Designing a minibinder against a Bacillales carrier domain-containing protein

The target is a carrier domain-containing protein from Bacillales, possibly a single domain of it: MTLDDFRSMVSEISNIPLEKIQNHSSFQEDLGMDSLSMVNLIIEISKRFGLDLGTIQSFEDIKSVENLYRTLTGGRSL

The starting design is a 75-residue minibinder: GSKKKALLVQVTDDGEIKVGRLPFSDDEEEQLKKLAEKLRKEVDDAEDIIKKAYKKAGIDPDDDDVVVVIAKVKK

Co-folded model of the target and the binder:
Amino acid sequence: MTLDDFRSMVSEISNIPLEKIQNHSSFQEDLGMDSLSMVNLIIEISKRFGLDLGTIQSFEDIKSVENLYRTLTGGRSL
Amino acid sequence: GSKKKALLVQVTDDGEIKVGRLPFSDDEEEQLKKLAEKLRKEVDDAEDIIKKAYKKAGIDPDDDDVVVVIAKVKK
């Protein structure tokens, strides 16, 4: 799964337009998501793709689109 | 710090428990608990999974500052 595919998935789950979602976008500061919405997003991504949730240990791991992608995929997808 | 946290609990295909952690604020607690309860009802062994998640995370099951959210992978 590429970062572009990940951004599209975030757009679908959150109902945020894809053009607002940049690789560096902060979920809270730039996209206006609260913690509940972020939890729901992470759970839905995990359900759909079976990604490892145990890698999430702090807010830093999930604060931006890029950070969440790297945390969940282990940074292996290009 | 001592902020409330959600345990994001994933059950792997081989039955192991993986536990992620996220902070949440007090004003989000009610909605988060509703989400947790909804997801919990979709899982047959929720009580056992929750007990295992507390043990895996090293968290006291009587701790009021923790909400457990079960994310089971669909097959």

All structures and binding effects described here are computed predictions, not laboratory observations.

Does L22Q help or harm binding? It harms it, the prediction says, so the starting design remains the template, the best design so far on which each trial builds. Leu22, on the binder's second strand, rests against the target's Ile56 and Ile62. With glutamine there, no reliable bound structure emerges. A polar amide is probably a poor partner for these greasy side chains, which cannot replace its hydrogen bonds to water.

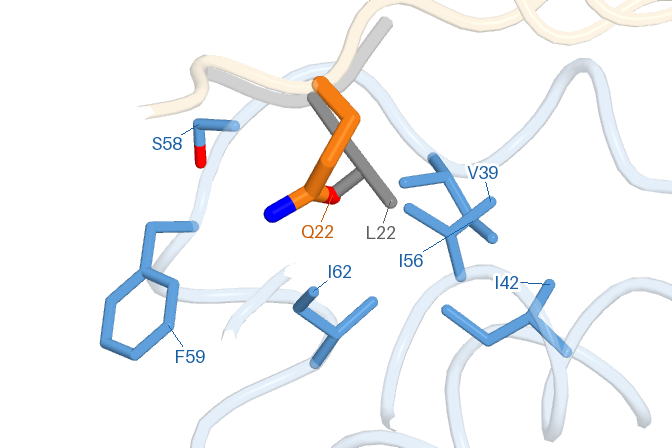
L22Q laid onto the template's pose, with the old side chain gray, the new one orange, and target residues including Ile56, Phe59 and Ile62 blue. Here and below, any dashes link polar atoms that lie close in one sampled model; the text counts only contacts that most of the models share.

What is the impact of L8Q on binding strength? Predicted strength falls sharply, and the swap is dropped. Leu8, on the binder's first strand, only grazes the target's Val39, Ile42, Ile43 and Leu53, yet the glutamine variant cannot be placed with confidence. Those neighbors are all hydrophobic, which suggests that even a loosely fitting side chain here needs to be nonpolar.

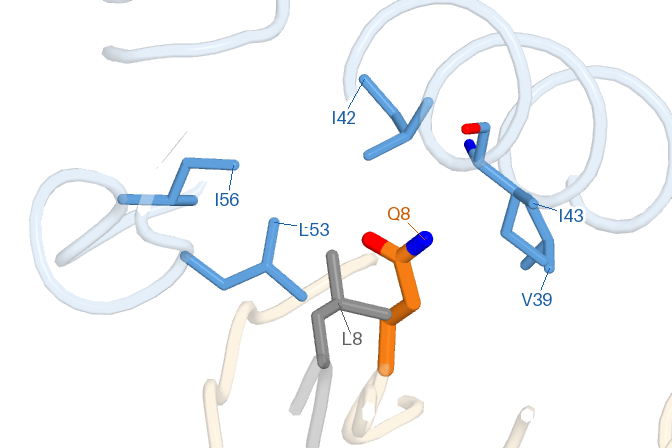
L8Q among the target's Val39, Ile42, Ile43, Leu53 and Ile56.

If L32I were made, would binding suffer? No, it is predicted to hold about steady, and the template keeps leucine. Leu32, on the binder's first helix, leans on the target's Leu36 and Val39. Isoleucine makes no lasting contact, but the binder's Leu35 picks up Val39, perhaps offsetting the loss.

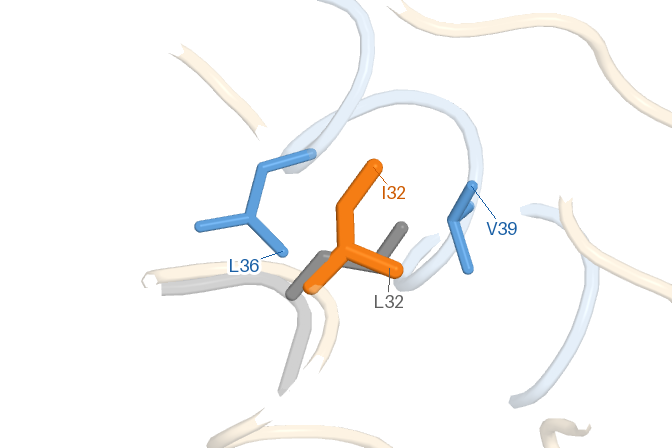
L32I beside the target's Leu36 and Val39.

What is the expected outcome of L32F? Probably improved binding, and this variant becomes the template. Phenylalanine keeps leucine's contact with the target's Val39 and trades Leu36 for Ser35. Elsewhere, the binder's Leu8, Leu22 and Leu39 gain contacts with the target's Ile56, Ser58 and Ile43, respectively, and the binder's Glu28 no longer sits near the target's similarly charged Asp34. Some hydrogen bonds are lost, but the larger ring may seat the whole hydrophobic face more snugly.

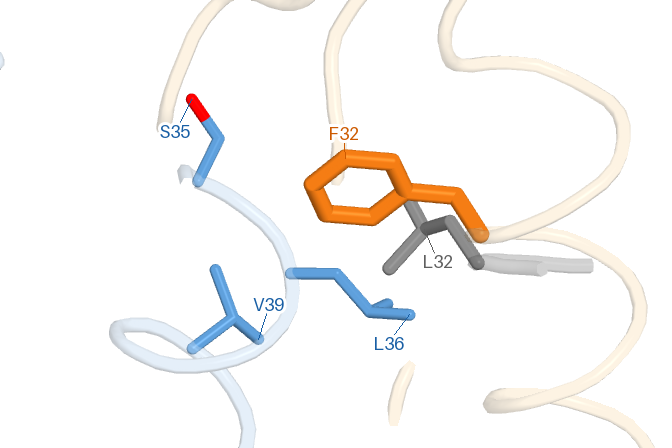
L32F beside the target's Ser35, Leu36 and Val39.

Do Q10N, V19Q, E28Q and F32M together help or harm? They harm predicted binding badly, leaving no dependable pose, and none is kept. In the template, the binder's Gln10 hydrogen-bonds to the target's Ser46 and the backbone of the following loop, while its Val19 brushes that loop. The binder's Glu28 and Phe32 meet the target's Ser35. Shortening Gln10 or losing the ring could matter, but this trial cannot separate the swaps.

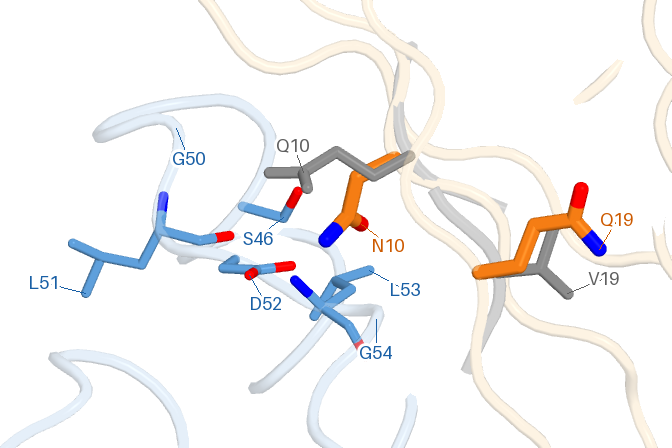
Q10N and V19Q laid onto the template's pose, near the target's Ser46 and Gly50 through Gly54.

How does V73I affect binding strength? Computed strength decreases, so valine stays. Val73, in the binder's tail after the third strand, sits against the target's Gly50. Isoleucine touches the target's Lys47 instead, and the binder's Leu22 and Gln31 lose contacts farther away. The extra carbon may nudge the whole binder out of position.

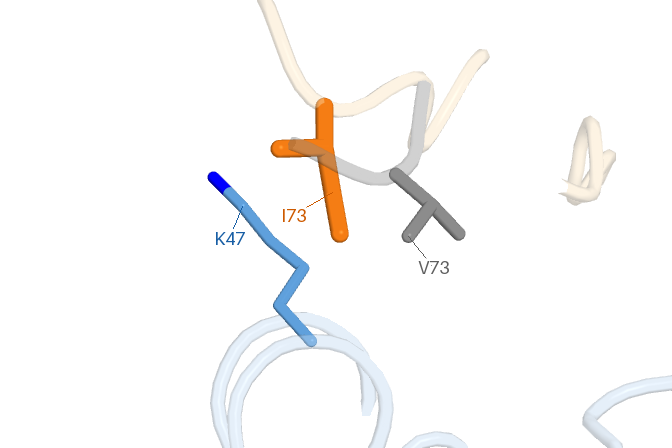
V73I near the target's Lys47, with the old binder laid onto the new pose.

Would binding suffer with L39Y? No, it is predicted to improve, and Tyr39 joins the template. Leucine at this position on the binder's first helix reaches only the target's Ile43. Tyrosine keeps that contact, extends along the target's Glu44 and Lys47, and hydrogen-bonds to Asn40 and Glu44. It seems well matched to a helix where hydrophobic and polar surfaces meet, offering a ring to one and a hydroxyl to the other.

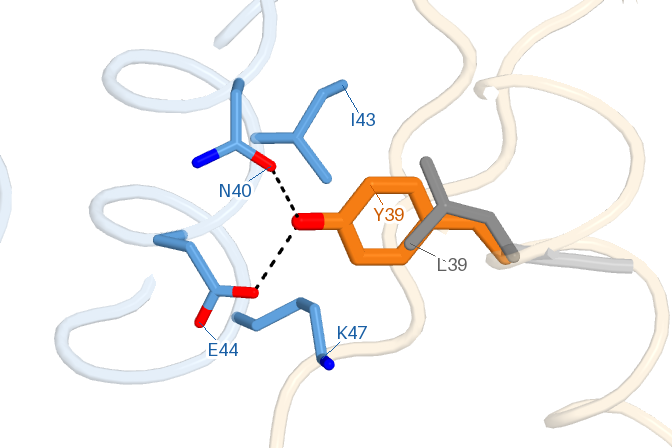
L39Y beside the target's Asn40, Ile43, Glu44 and Lys47.

What should we expect from K74P? Probably diminished binding, so the template is unchanged. Lys74, in the binder's tail, lies against the target's Lys47 despite their like charges, and their backbones share a hydrogen bond. Proline hardly reaches Lys47, and the binder's Gln10 also loses its bond to the target's Ser46. Proline restricts the backbone and has no amide hydrogen to donate, either of which could be the cause.

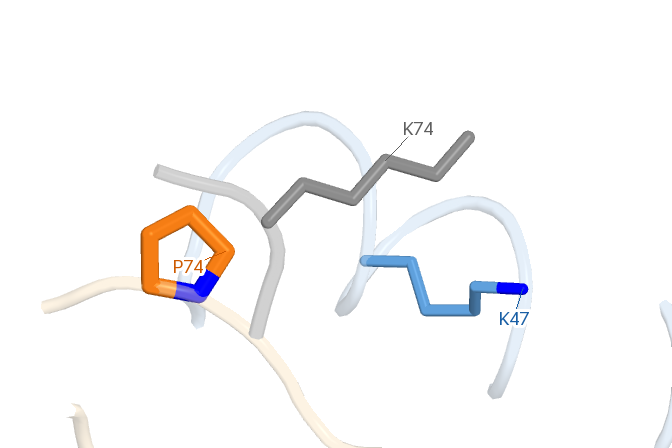
K74P near the target's Lys47, with the old binder laid onto the new pose.

Is L22M a help or a harm? It does great harm to modelled binding and is discarded. The binder's Leu22 touches the target's Ile56, Ser58 and Ile62. Methionine keeps Ile62 but otherwise turns to Ser35, Met38 and Val39, and the salt bridge from the binder's Lys18 to the target's Asp52 disappears. Being hydrophobic is apparently not enough here, and leucine's branched shape may matter too.

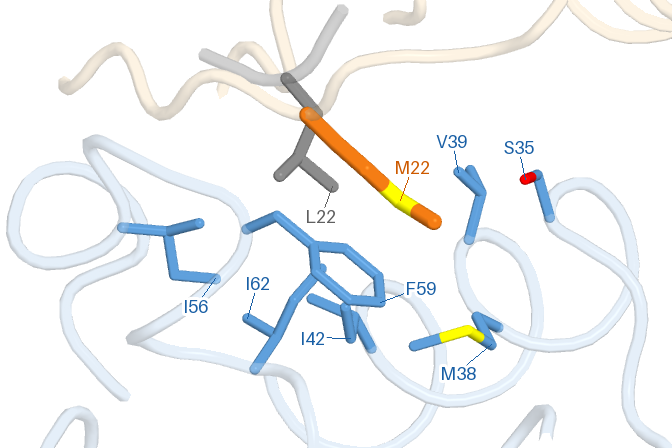
L22M among target residues including Ser35, Met38, Val39, Ile56 and Ile62.

What do V19I, R21D, E28K and L35I together do to binding strength? Predicted strength drops steeply, with no convincing complex, and all are set aside. On the template's second strand, Val19 skims the target while Arg21 pairs backbones with the target's Ile56. On its first helix, Glu28 hydrogen-bonds to the target's Ser35, and Leu35 covers the target's Leu36, Val39 and Asn40. Two charge reversals and a reshaped central side chain offer several possible causes, none tested alone.

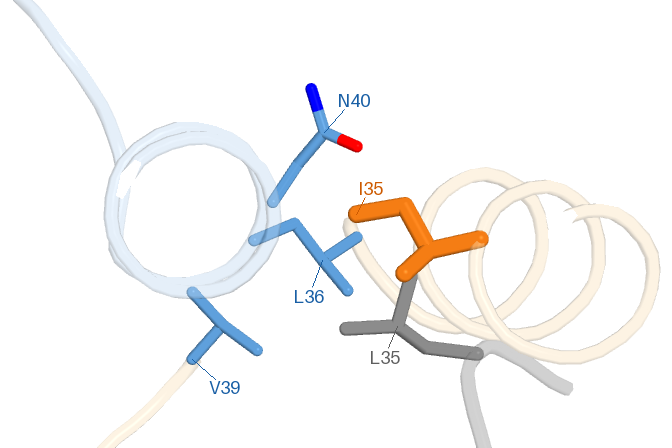
L35I beside the target's Leu36, Val39 and Asn40.

If Q10S, S25R, Q31D and K74Y were made together, would binding suffer? No, computed binding improves, and all four enter the template. On the binder's first strand, Ser10 gives up glutamine's hydrogen bonds to the target's Ser46, Gly50 and Leu51 and bonds to the backbone of Leu53. The binder's Arg25 makes no steady contact, like the serine before it, and its Asp31 still touches the target's Leu36. In the tail, Tyr74 leaves the target's Lys47, ending a like-charge pairing along with a backbone bond.

Meanwhile, the binder's Leu8 settles onto the target's Leu53 and its Val19 backbone bonds to the target's Gln57, though its Lys18 loses the salt bridge and its Leu22 some packing. A closer fit to the target's loop or less repulsion could explain the gain, but no single swap can take the credit.

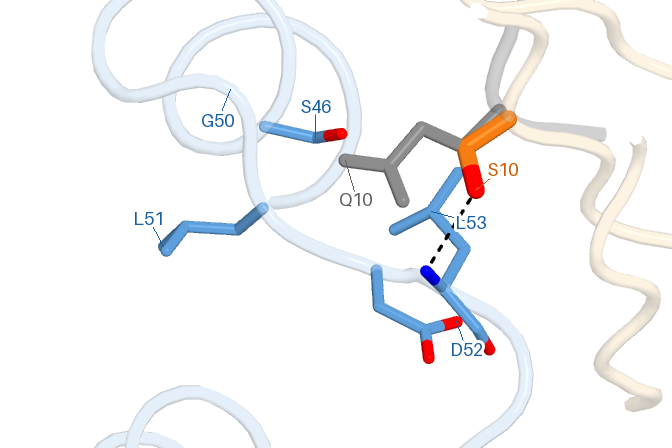
Q10S near the target's Ser46 and Gly50 through Leu53.

What is the expected result of Y39Q? Probably weaker binding, so tyrosine stays. The binder's Gln39 still touches the target's Ile43 and hydrogen-bonds to Lys47, but tyrosine's bonds to Asn40 and Glu44 are gone. The binder's Val69 also loses hold of Ile43. A flexible amide seems unable to replace the ring's reach and broad surface.

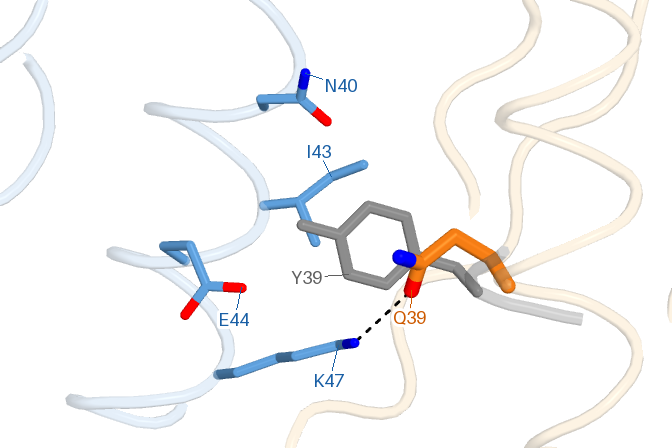
Y39Q beside the target's Asn40, Ile43, Glu44 and Lys47.

Does D27K help or harm? It harms predicted binding severely and is not kept. Neither aspartate nor lysine at this position on the binder's first helix makes steady contact, so there is no direct explanation. The effect may be indirect, since the binder's Tyr39 stops packing against the target's Glu44 and Lys47, and its Val69 leaves the target's Ile43.

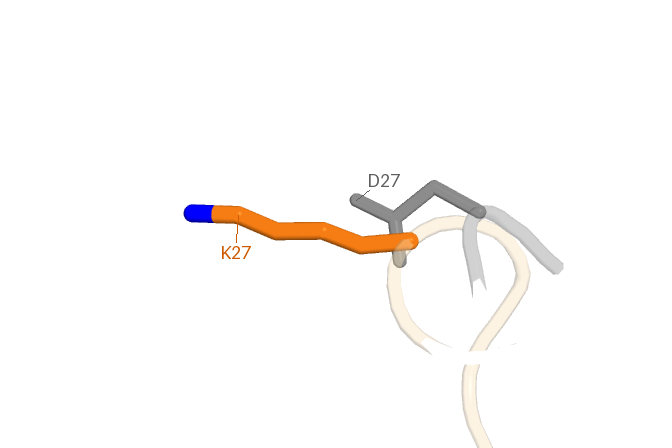
D27K with the old binder laid onto the new pose and no target residue close enough to draw.

How does binding strength respond to S2P, Y39R, R40A and K75Q? It decreases greatly in the prediction, and the template stands. The binder's Ser2, Arg40 and Lys75 have little or no target contact, and their replacements have none that lasts. Its Arg39 loses tyrosine's interactions and brings a positive charge near the target's Lys47, while its Leu8 and Ser10 lose contacts with the target's loop. Y39R is a plausible cause, though the other swaps may contribute.

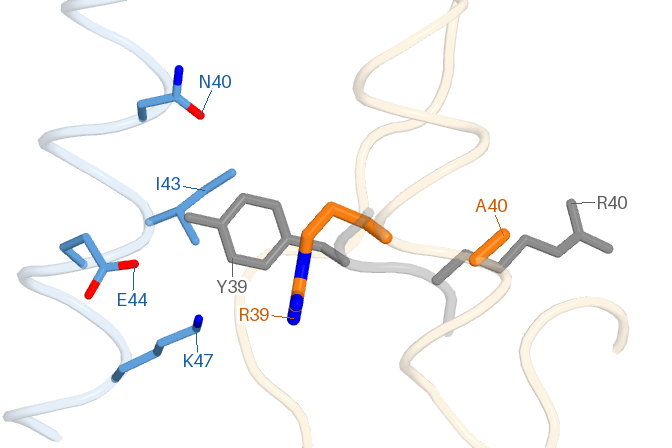
Y39R and R40A with the target's Asn40, Ile43, Glu44 and Lys47.

Would binding suffer under T12G, K18R, R25S and Y39K? Yes, it is predicted to suffer heavily, and none is carried forward. Binder positions 12 and 25 have no steady contact before or after, and Arg18 gains a salt bridge to the target's Asp52. The binder's Lys39 still touches the target's Ile43, but lacks tyrosine's hydrogen bonds and sits near the target's Lys47. Repulsion is again a suspect, although glycine could also loosen the first strand.

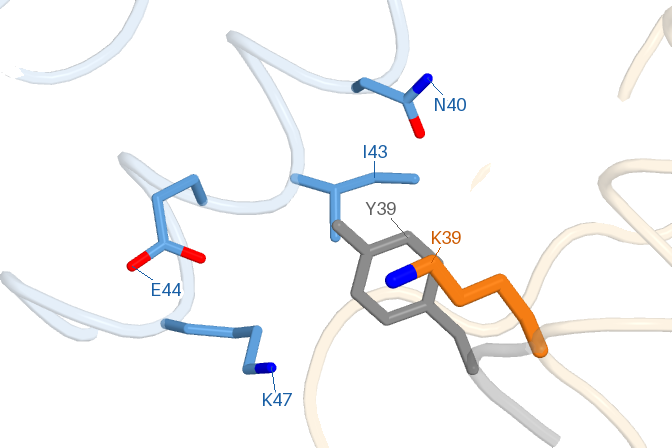
Y39K beside the target's Asn40, Ile43, Glu44 and Lys47.

What outcome is expected from E28I, E42L, V73T and K75R? Probably much poorer binding, with no trustworthy pose, so these are dropped. The hydrophobic replacements cannot make the binder's Glu28 hydrogen bond to the target's Ser35, or its Glu42 salt bridge to the target's Lys47. In the tail, threonine adds polarity where Val73 meets the target's Ser46 and Gly50, while Lys75 has only a glancing contact to lose. How much each swap matters is unresolved.

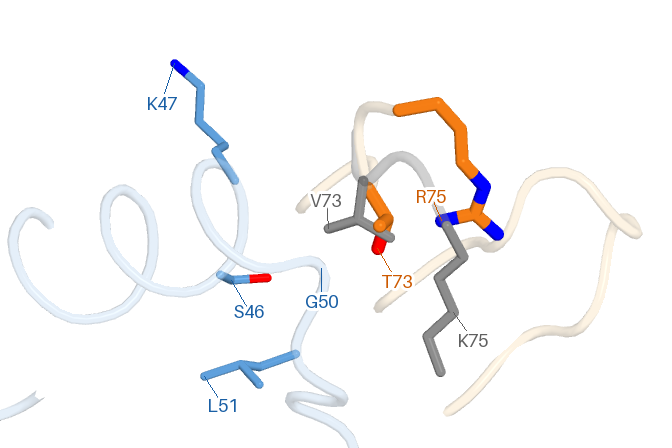
V73T and K75R near the target's Ser46, Lys47, Gly50 and Leu51.

Does L22H help binding or hurt it? It hurts modelled binding a great deal, and leucine remains. In the current template, Leu22 nestles against the target's Phe59 and Ile62. Histidine keeps Ile62 but exchanges Phe59 for Val39, and the binder's Leu8 loses the target's Ile56. A flat, polar ring presumably fits this greasy patch poorly, even though the binder's Lys18 regains its salt bridge.

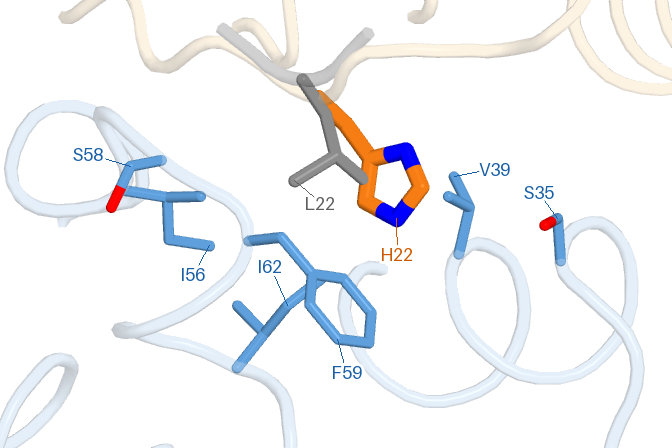
L22H among target residues including Val39, Ile56, Phe59 and Ile62.

What is the impact of D65N on binding strength? Predicted strength is essentially unaffected, and the template keeps aspartate. Neither side chain in this binder loop makes steady contact with the target, so removing the charge probably has little to disturb.

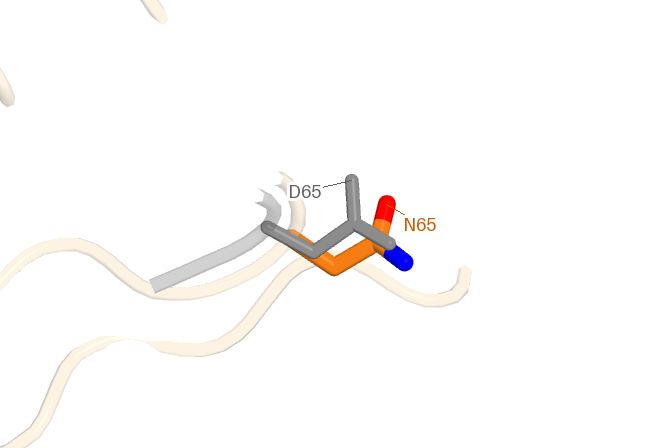
D65N, with no target residue close enough to draw.

If L8A were made, would binding suffer? Yes, predicted binding suffers greatly, and the swap is rejected. The binder's Leu8 now presses against the target's Leu53 and Ile56, and the alanine variant finds no reliable pose. Alanine is nonpolar but probably too short to fill the space. Together with L8Q, this suggests that the position needs both bulk and hydrophobicity.

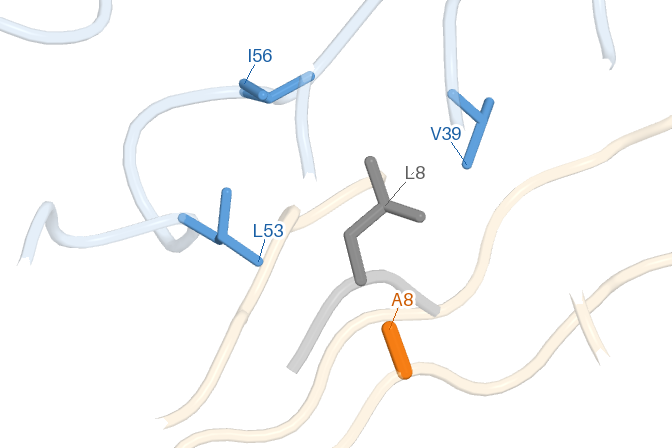
L8A laid onto the template's pose, near the target's Val39, Leu53 and Ile56.

The best design overall carries Q10S, S25R, Q31D, L32F, L39Y and K74Y. It is predicted to bind far better than the starting design, with a confidently modelled interface. Its sequence is: GSKKKALLVSVTDDGEIKVGRLPFRDDEEEDFKKLAEKYRKEVDDAEDIIKKAYKKAGIDPDDDDVVVVIAKVYK

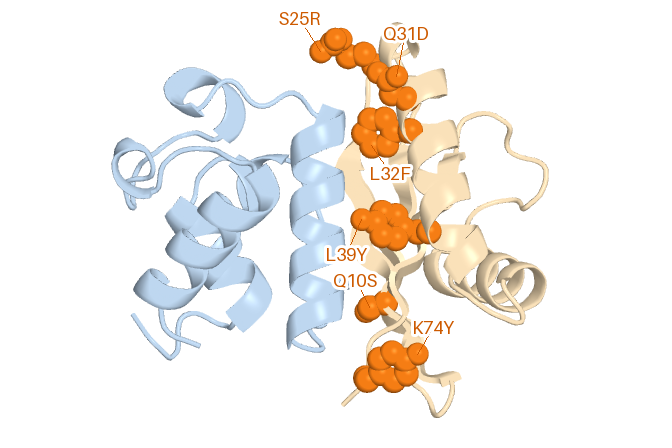
The whole final complex, with the target pale blue, the binder pale orange, and side chains that differ from the start as orange spheres.

Against this target, the predictions favor a hydrophobic center with well-fitted shapes. On the binder's strands, that means Leu8 against the target's Leu53 and Ile56, Leu22 against its Phe59 and Ile62, and the smaller Val69 and Ala71 against its Ile43. On the binder's helix, Phe32 and Leu35 cover the area around the target's Val39, and Tyr39 combines ring packing with hydrogen bonds to the target's Asn40 and Glu44. The aromatics at binder positions 32 and 39 are the gains that single swaps support.

Around that center, the favored design uses Ser10 and the backbones of Val19 and Arg21 to hydrogen-bond to the target's loop from Leu53 to Gln57. Its Glu28, Lys38 and Glu42 pair with the target's Ser35, Asn40 and Lys47, respectively, though none of these polar contacts is tested alone.

The predictions argue against a small or polar side chain at binder position 8, and against replacing Leu22, even with methionine. They also disfavor isoleucine at 73, proline at 74, lysine at 27 and glutamine at 39. With less certainty, because those swaps come in groups, they warn against a positive charge at binder position 39, next to the target's Lys47.